Student: The target is the transcriptional regulator MraZ from Paracoccaceae: MARRFRGESDHKVDAKGRVSIPASFRRVIEACDPEWTEGLPPRLIIVYGGATRNYLEGFTIEAMDEVDEKIARLPRASGRRRAMERLYSAQVIDTVVDETGRIVLPAKLREKIGLTNMAKFVASGDTFEIWEPDAYDASIEAYGDEDFDPNVDPSIYLDGDYD

The starting nanobody, numbered sequentially, is: QVQLQESGGGSVQAGGSLKLSCAASGRTFSFYAMGWFRQAPGQDREFVATISWSGSTYYADSVKGRFTISRDNAKNTGYLQMNSLKPEDTAVYYCAALLDAFSLDEDEADYWGQGTQVTVSS

In silico complex, binder last:
Amino acid sequence: MARRFRGESDHKVDAKGRVSIPASFRRVIEACDPEWTEGLPPRLIIVYGGATRNYLEGFTIEAMDEVDEKIARLPRASGRRRAMERLYSAQVIDTVVDETGRIVLPAKLREKIGLTNMAKFVASGDTFEIWEPDAYDASIEAYGDEDFDPNVDPSIYLDGDYD
Amino acid sequence: QVQLQESGGGSVQAGGSLKLSCAASGRTFSFYAMGWFRQAPGQDREFVATISWSGSTYYADSVKGRFTISRDNAKNTGYLQMNSLKPEDTAVYYCAALLDAFSLDEDEADYWGQGTQVTVSS
């Protein structure tokens, strides 16, 4: 069973905020839920926080357990731990994939990222992202930082040394 | 295939407290949100409270601050602690298993209990 998400695709969002997820993403969510068996609705967690984020992030049970373990290693009273708990514990919803392969995105979450009638699902390794499609395209065009040259084929980073 | 059985209903004076329980059969309870709905005679069934599979809670405005929903997944049981009860709280209370806790809609319930009567006398 695949345990990492791959691919991207656009999906229609209905008036109630229902949207089909990619079939391959559903299989990853199932594979990464240790208690899931056929006939149960697969569980996932959607992170909607982050003041600078224009997207929602979908987590499998296993992926969120890893985040929780990392948070638990931080000093209990630290500001960093509190900030991470705000993002990954407080500013989340937990939901399931229904029998028809859809999830429900509440209006609050859709409004935050500007969704109307289309959502783009984007794989990000062991998590996935949900974007408004034009916002996603804009994010790629605006992307740049000191550790990344968008004009160079990123496969060079597989070697870990690219002087 | 979840079966739900409510308990803990009964009669109480206004200002009193009751704690309802909802026992679920099967290991699948931890995959569902759980909710309480109520129906007074001649009224539509109304939302009271829900709790997600991870423990996030949602309440109707009429019960906020007085009622507390909780769950114990190890015991496959949900609870509704009802404090400061009023005659208006008189109803049959139904436990439900739902796909999500935030839709707040009885049409989202996959499974229902048989109901337990709560009567609050003035």

Tutor: The structures are computed rather than measured, so every binding effect is a prediction.

Student: Is binding lost with p.Tyr32Trp?

Tutor: No, it's predicted to be about the same. In the binder's CDR1, Tyr32 rests against target Pro41. The larger tryptophan also reaches neighbouring Leu40, with no clear benefit, so the starting design remains the parent.

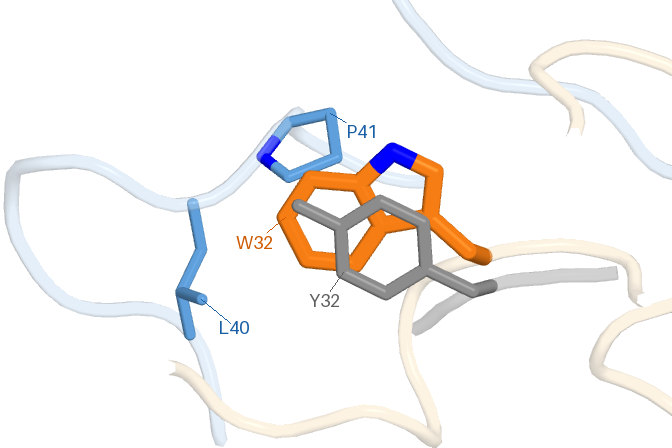
The p.Tyr32Trp change beside target Leu40 and Pro41, with the old side chain gray, the new one orange and target residues blue. The close-ups each come from a single predicted structure, whose polar contacts are dashed; the discussion ignores those that don't recur across predictions.

Student: Comment on whether p.Thr28Leu + p.Tyr32Glu + p.Phe102Met favours or disfavours binding.

Tutor: It strongly disfavours predicted binding. In the parent, Thr28 and Tyr32 touch target Leu40 and Pro41, while CDR3's Phe102 covers target Ile93, Val104 and Pro106. The variant has no reliable placement. Removing aromatic rings from nonpolar surfaces may be the cost.

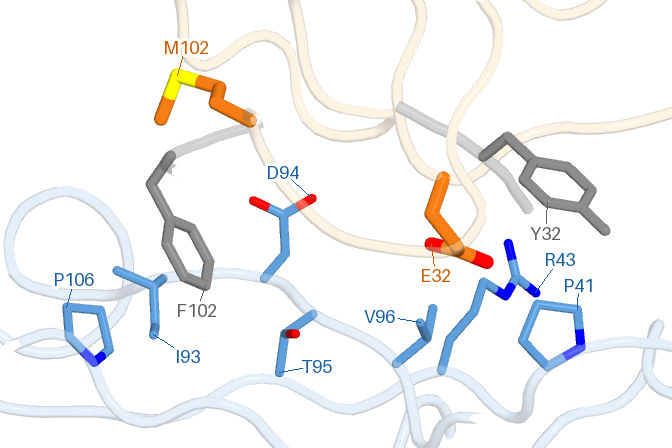
The p.Phe102Met and p.Tyr32Glu changes overlaid on the parent's pose, near target Pro41, Ile93 and Pro106.

Student: If we make p.Ser54Arg, do we lose affinity?

Tutor: Yes, predicted affinity falls. Ser54, in CDR2, hydrogen-bonds to Asp94 on a target strand. Arginine might seem a natural partner for aspartate, but the variant's position becomes uncertain, perhaps because this spot needs a small side chain.

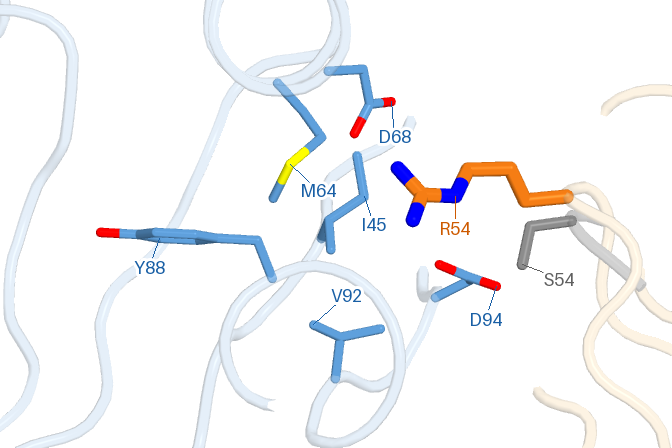
The p.Ser54Arg change near target Ile45, Asp68 and Asp94.

Student: Briefly: p.Ser52Tyr and binding?

Tutor: It's predicted to impair it severely. Ser52 also hydrogen-bonds to target Asp94, and with tyrosine no dependable complex emerges. The hydroxyl survives, but probably sits too far out on its bulky ring to serve.

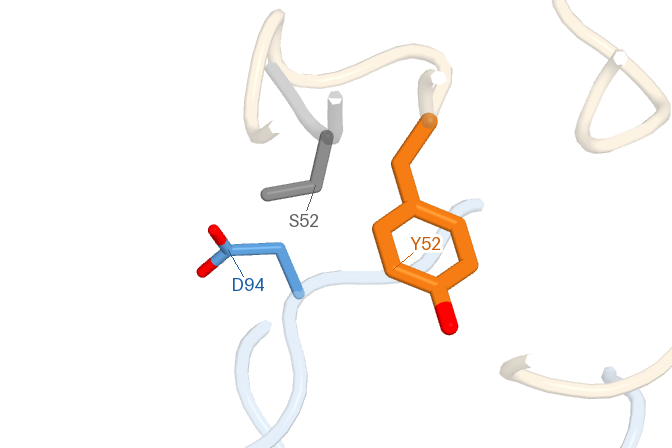
The p.Ser52Tyr change beside target Asp94.

Student: Is binding lost with p.Phe31Asn + p.Ser56Asp?

Tutor: Yes, predicted binding declines sharply, leaving no trustworthy pose. Phe31 lies against target Asp33, Glu35, Trp36, Leu40, Pro41 and Arg43, and Ser56 grazes target Asp94. Asparagine may be too short to span that patch, and the new aspartate may repel Asp94.

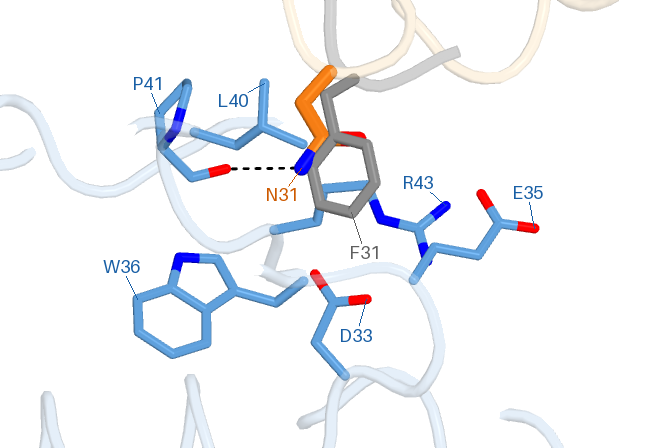
The p.Phe31Asn change among target Asp33, Trp36, Leu40, Pro41 and Arg43.

Student: Does p.Ser56Arg + p.Asp100Asn favour or disfavour binding?

Tutor: It favours predicted binding, and this variant becomes the parent. Both old residues only skimmed the target. Now Arg56 hydrogen-bonds to the backbone of target Ala90 and Val92, while CDR3's Asn100 fits against target Ile93 and Thr95 and bonds to the Val104 backbone. Both new side chains can donate hydrogen bonds to carbonyls, so either or both may help.

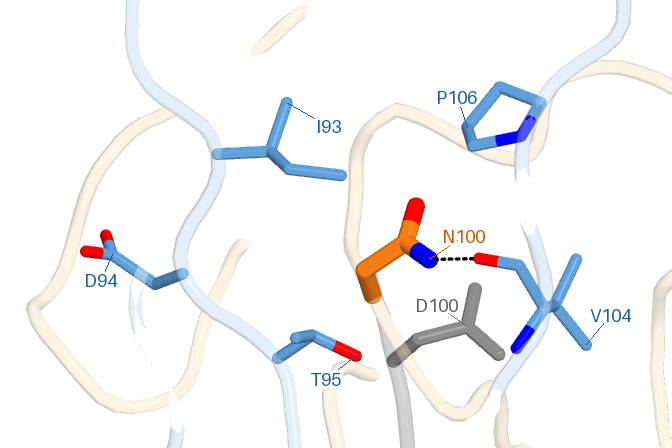
The p.Asp100Asn change near target Ile93, Thr95 and Val104.

Student: If we make p.Tyr111Lys, do we lose affinity?

Tutor: No, modelled affinity is roughly kept. CDR3's Tyr111 only brushes target Glu99, and lysine finds no lasting partner despite its complementary charge. The parent stays.

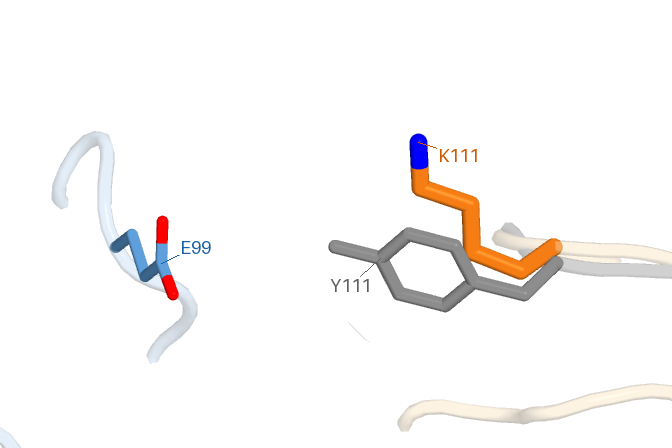
The p.Tyr111Lys change near target Glu99.

Student: Briefly: p.Leu99Tyr + p.Phe102Val + p.Ser103Met and binding?

Tutor: The prediction is weaker binding. Tyr99 loses leucine's contacts with target Ile103 and Val104 and its backbone bond to Val96. Val102 keeps target Pro106 but gives up Ile93, Lys108 and Leu109. Met103 meets target Val104, which serine hardly reached, but that apparently cannot offset the lost packing.

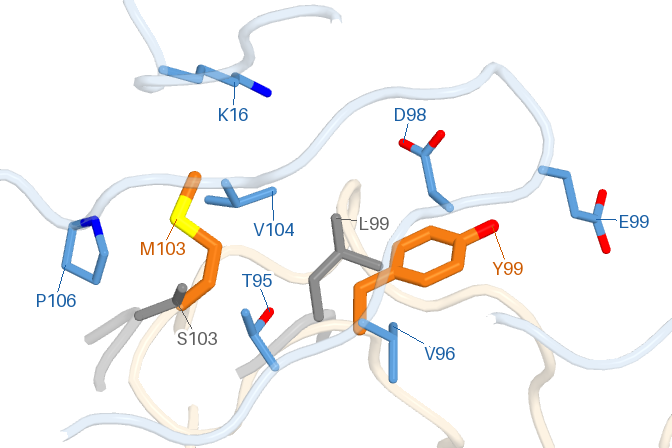
The p.Leu99Tyr and p.Ser103Met changes near target Val96, Asp98 and Val104.

Student: Is binding lost with p.Ser103His + p.Ala109Tyr?

Tutor: Yes, computed binding drops steeply, with no convincing placement. Ser103 sits at the edge of target Val104 and Pro106, and Ala109 just reaches target Arg18. Such light contacts don't explain the drop, though larger rings might disturb CDR3.

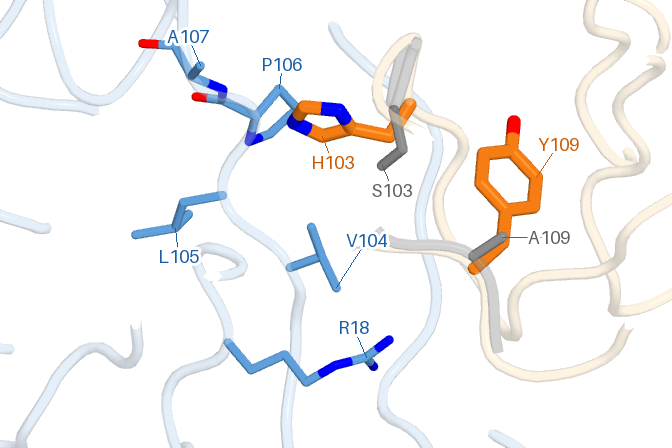
The p.Ser103His and p.Ala109Tyr changes overlaid on the parent's pose, near target Arg18, Val104 and Pro106.

Student: Comment on how p.Ser54Tyr + p.Tyr58Trp affects binding.

Tutor: It disfavours binding in the model. Tyr54 leans on target Ile45 and Asp94 and bonds to Asp94 through its backbone, but serine's hydroxyl bond is gone. Trp58 loses tyrosine's faint touch on target Val92. As with arginine, bulk at binder position 54 seems unwelcome.

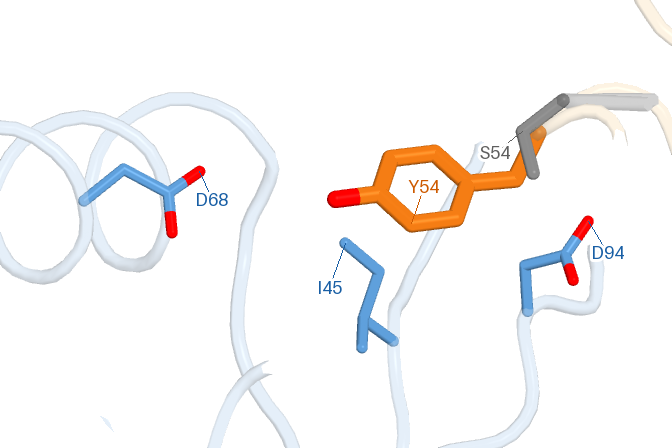
The p.Ser54Tyr change near target Ile45, Asp68 and Asp94.

Student: If we make p.Arg56Lys + p.Asn100Ser, do we lose affinity?

Tutor: Yes, expected affinity falls. Both replacements merely graze the target, losing the bonds to its backbone at Ala90, Val92 and Val104. Lysine keeps the charge and serine stays polar, so reach and hydrogen-bond geometry probably matter.

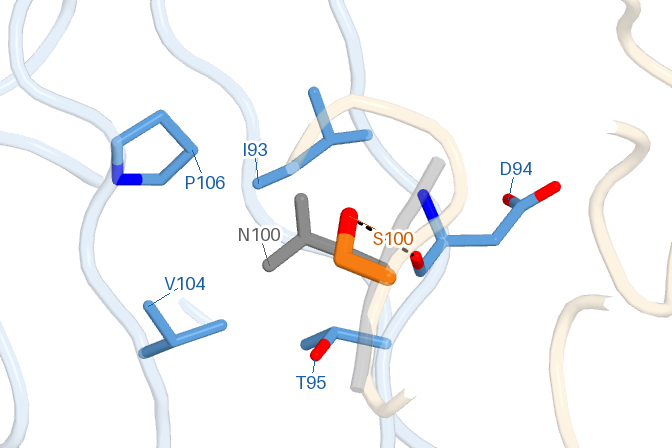
The p.Asn100Ser change near target Ile93, Thr95 and Val104.

Student: Briefly: p.Ala101Val and binding?

Tutor: It impairs predicted binding. Alanine scarcely meets target Asp94, and valine has no steady contact. Nearby, binder Leu99 loses its backbone bond to target Val96, and Phe102 leaves target Leu109, suggesting an indirect effect on this parent's CDR3.

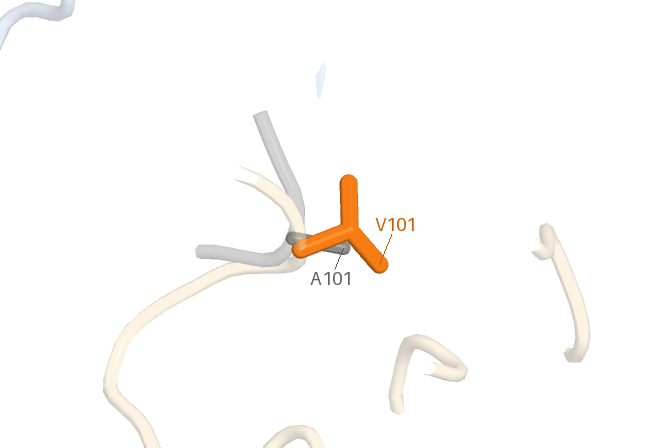
The p.Ala101Val change, with no target residue close enough to draw.

Student: Is binding lost with p.Phe31Met + p.Asn100Trp + p.Ser103Phe?

Tutor: Yes, predicted binding declines greatly. Met31 keeps phenylalanine's contacts and adds target Trp36, and Phe103 settles against target Val104. Trp100 trades asparagine's bond to the Val104 backbone for bonds to target Thr95 and Val96. The binder shifts, so the new contacts may reflect a poorer overall fit.

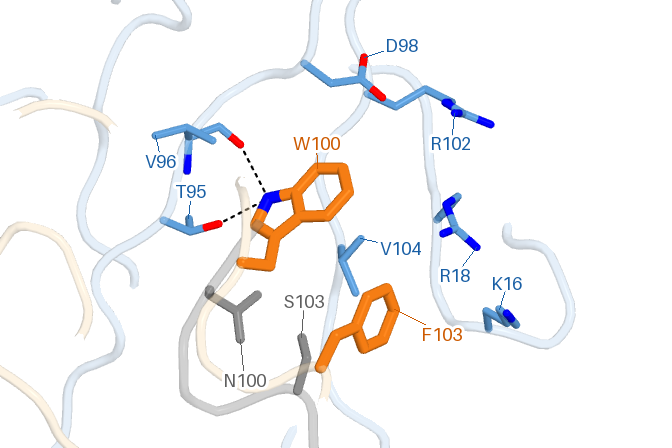
The p.Asn100Trp and p.Ser103Phe changes near target Thr95, Val96 and Val104.

Student: Does p.Tyr32Asn + p.Glu108Tyr favour or disfavour binding?

Tutor: It does neither appreciably in the prediction, so the parent stays. Asn32 gives up tyrosine's contact with target Val96. Tyr108, in CDR3, loses glutamate's salt bridge to target Arg110, but lies against target Lys16 and Arg18 and bonds to the Lys16 backbone. Gains and losses may cancel.

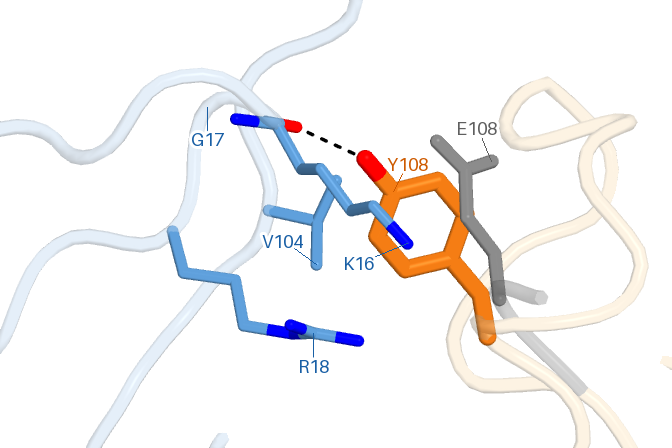
The p.Glu108Tyr change near target Lys16, Arg18 and Val104, with the old binder overlaid on the new pose.

Student: If we make p.Ala109Asp, do we lose affinity?

Tutor: No, we're predicted to gain it, and this becomes the parent. Alanine was just within reach of target Arg18, whereas aspartate sits by target Asp98 and Glu99, like charges that don't explain a gain. The binder also shifts, bringing Phe31 back against target Asp33 and Trp36 and restoring Trp53's backbone bond to target Asp94, which may contribute.

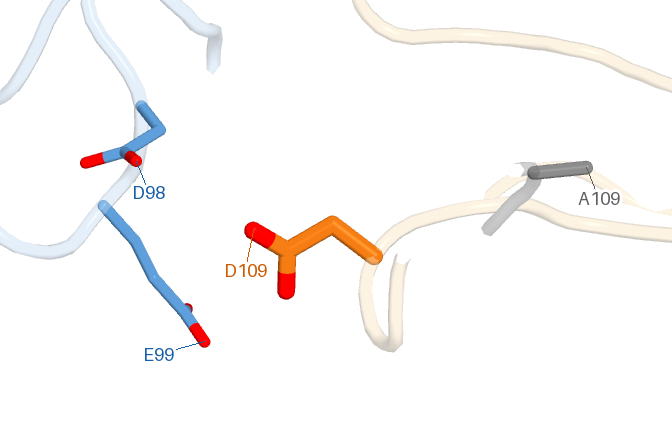
The p.Ala109Asp change near target Asp98 and Glu99, with the old binder overlaid on the new pose.

Student: Briefly: p.Arg27Glu + p.Phe31His + p.Leu99Trp and binding?

Tutor: It impairs modelled binding. Glu27 loses arginine's slight contact with target Thr37 and adds negative charge near an acidic loop. His31 bonds to the target's Pro41 backbone but lets go of Asp33 and Trp36. Trp99 leaves target Pro41 and Val96 for a patch including Arg18 and Val104. No single change can be blamed.

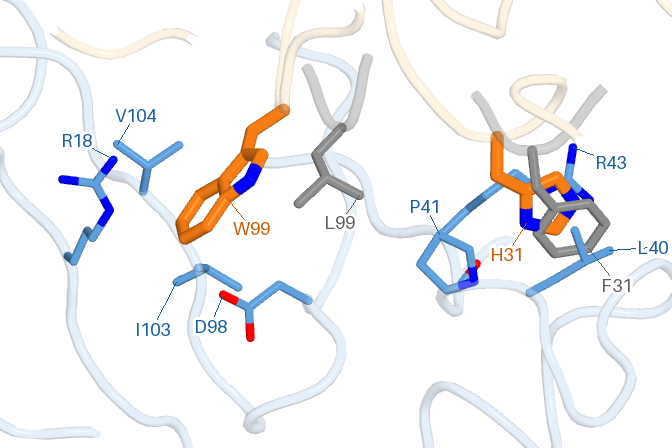
The p.Phe31His and p.Leu99Trp changes near target Arg18, Pro41 and Val104.

Student: Is binding lost with p.Phe31Arg + p.Leu99Pro + p.Ala101Val?

Tutor: No, it's predicted to improve, and these changes are kept. Arg31 preserves phenylalanine's packing on target Leu40, Pro41 and Arg43, despite Arg43's like charge, and adds a salt bridge to Asp33 and bonds to the Glu35 and Pro41 backbones. Pro99 exchanges leucine's contacts for target Val104 and a backbone bond to Thr95. Val101, like alanine here, has no steady contact. It was unfavourable alone in an earlier parent, so it may be tolerated rather than helpful.

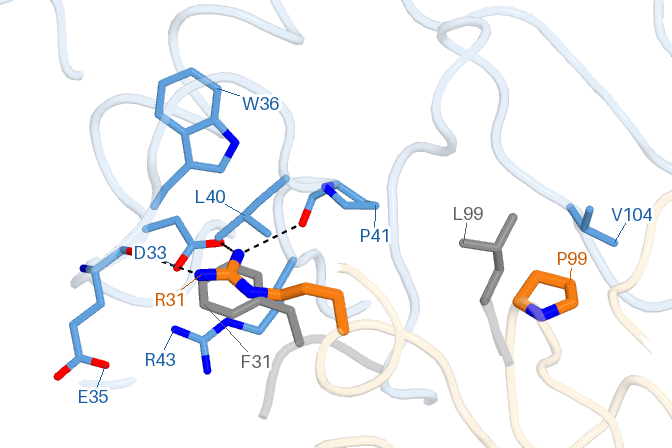
The p.Phe31Arg and p.Leu99Pro changes near target Asp33, Glu35, Pro41 and Val104.

Student: Which design is best overall?

Tutor: The one carrying p.Phe31Arg + p.Ser56Arg + p.Leu99Pro + p.Asp100Asn + p.Ala101Val + p.Ala109Asp, with a confidently modelled interface and far better predicted binding than the start: QVQLQESGGGSVQAGGSLKLSCAASGRTFSRYAMGWFRQAPGQDREFVATISWSGRTYYADSVKGRFTISRDNAKNTGYLQMNSLKPEDTAVYYCAALPNVFSLDEDEDDYWGQGTQVTVSS

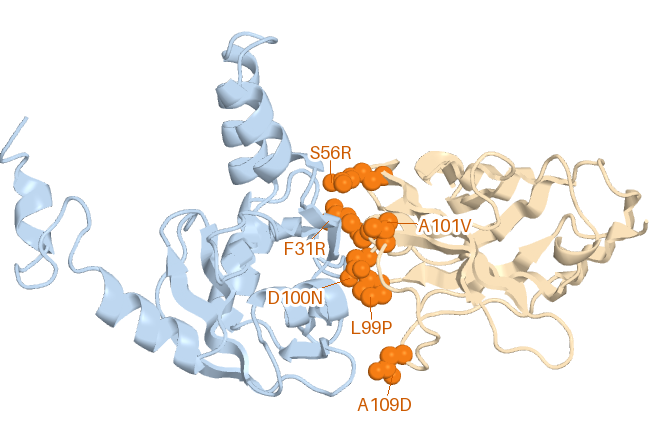
The final complex, with the target pale blue, the binder pale orange and changed side chains as orange spheres.

Student: What does this target want from a binder?

Tutor: The predictions favour small hydroxyl side chains at binder positions 52 and 54 for target Asp94, beside Trp53, which was never varied and covers target Arg43, Ile45 and Ile61. They favour hydrogen-bond donors that reach the target's backbone, namely Arg56 and Asn100, and an aromatic ring at binder position 102 over target Ile93, Pro106 and Leu109.

At binder position 31, arginine appears to suit the target's acidic loop by combining packing with charge pairing. Binder Asp107 and Asp109 end up in salt bridges with target Arg18, while positions 32 and 111 seem more forgiving.

The predictions argue against bulk at binder positions 52 and 54, and against shortening 56 and 100 together. Larger residues at 103 and aromatics at 99 also look risky, though they appear only alongside other changes.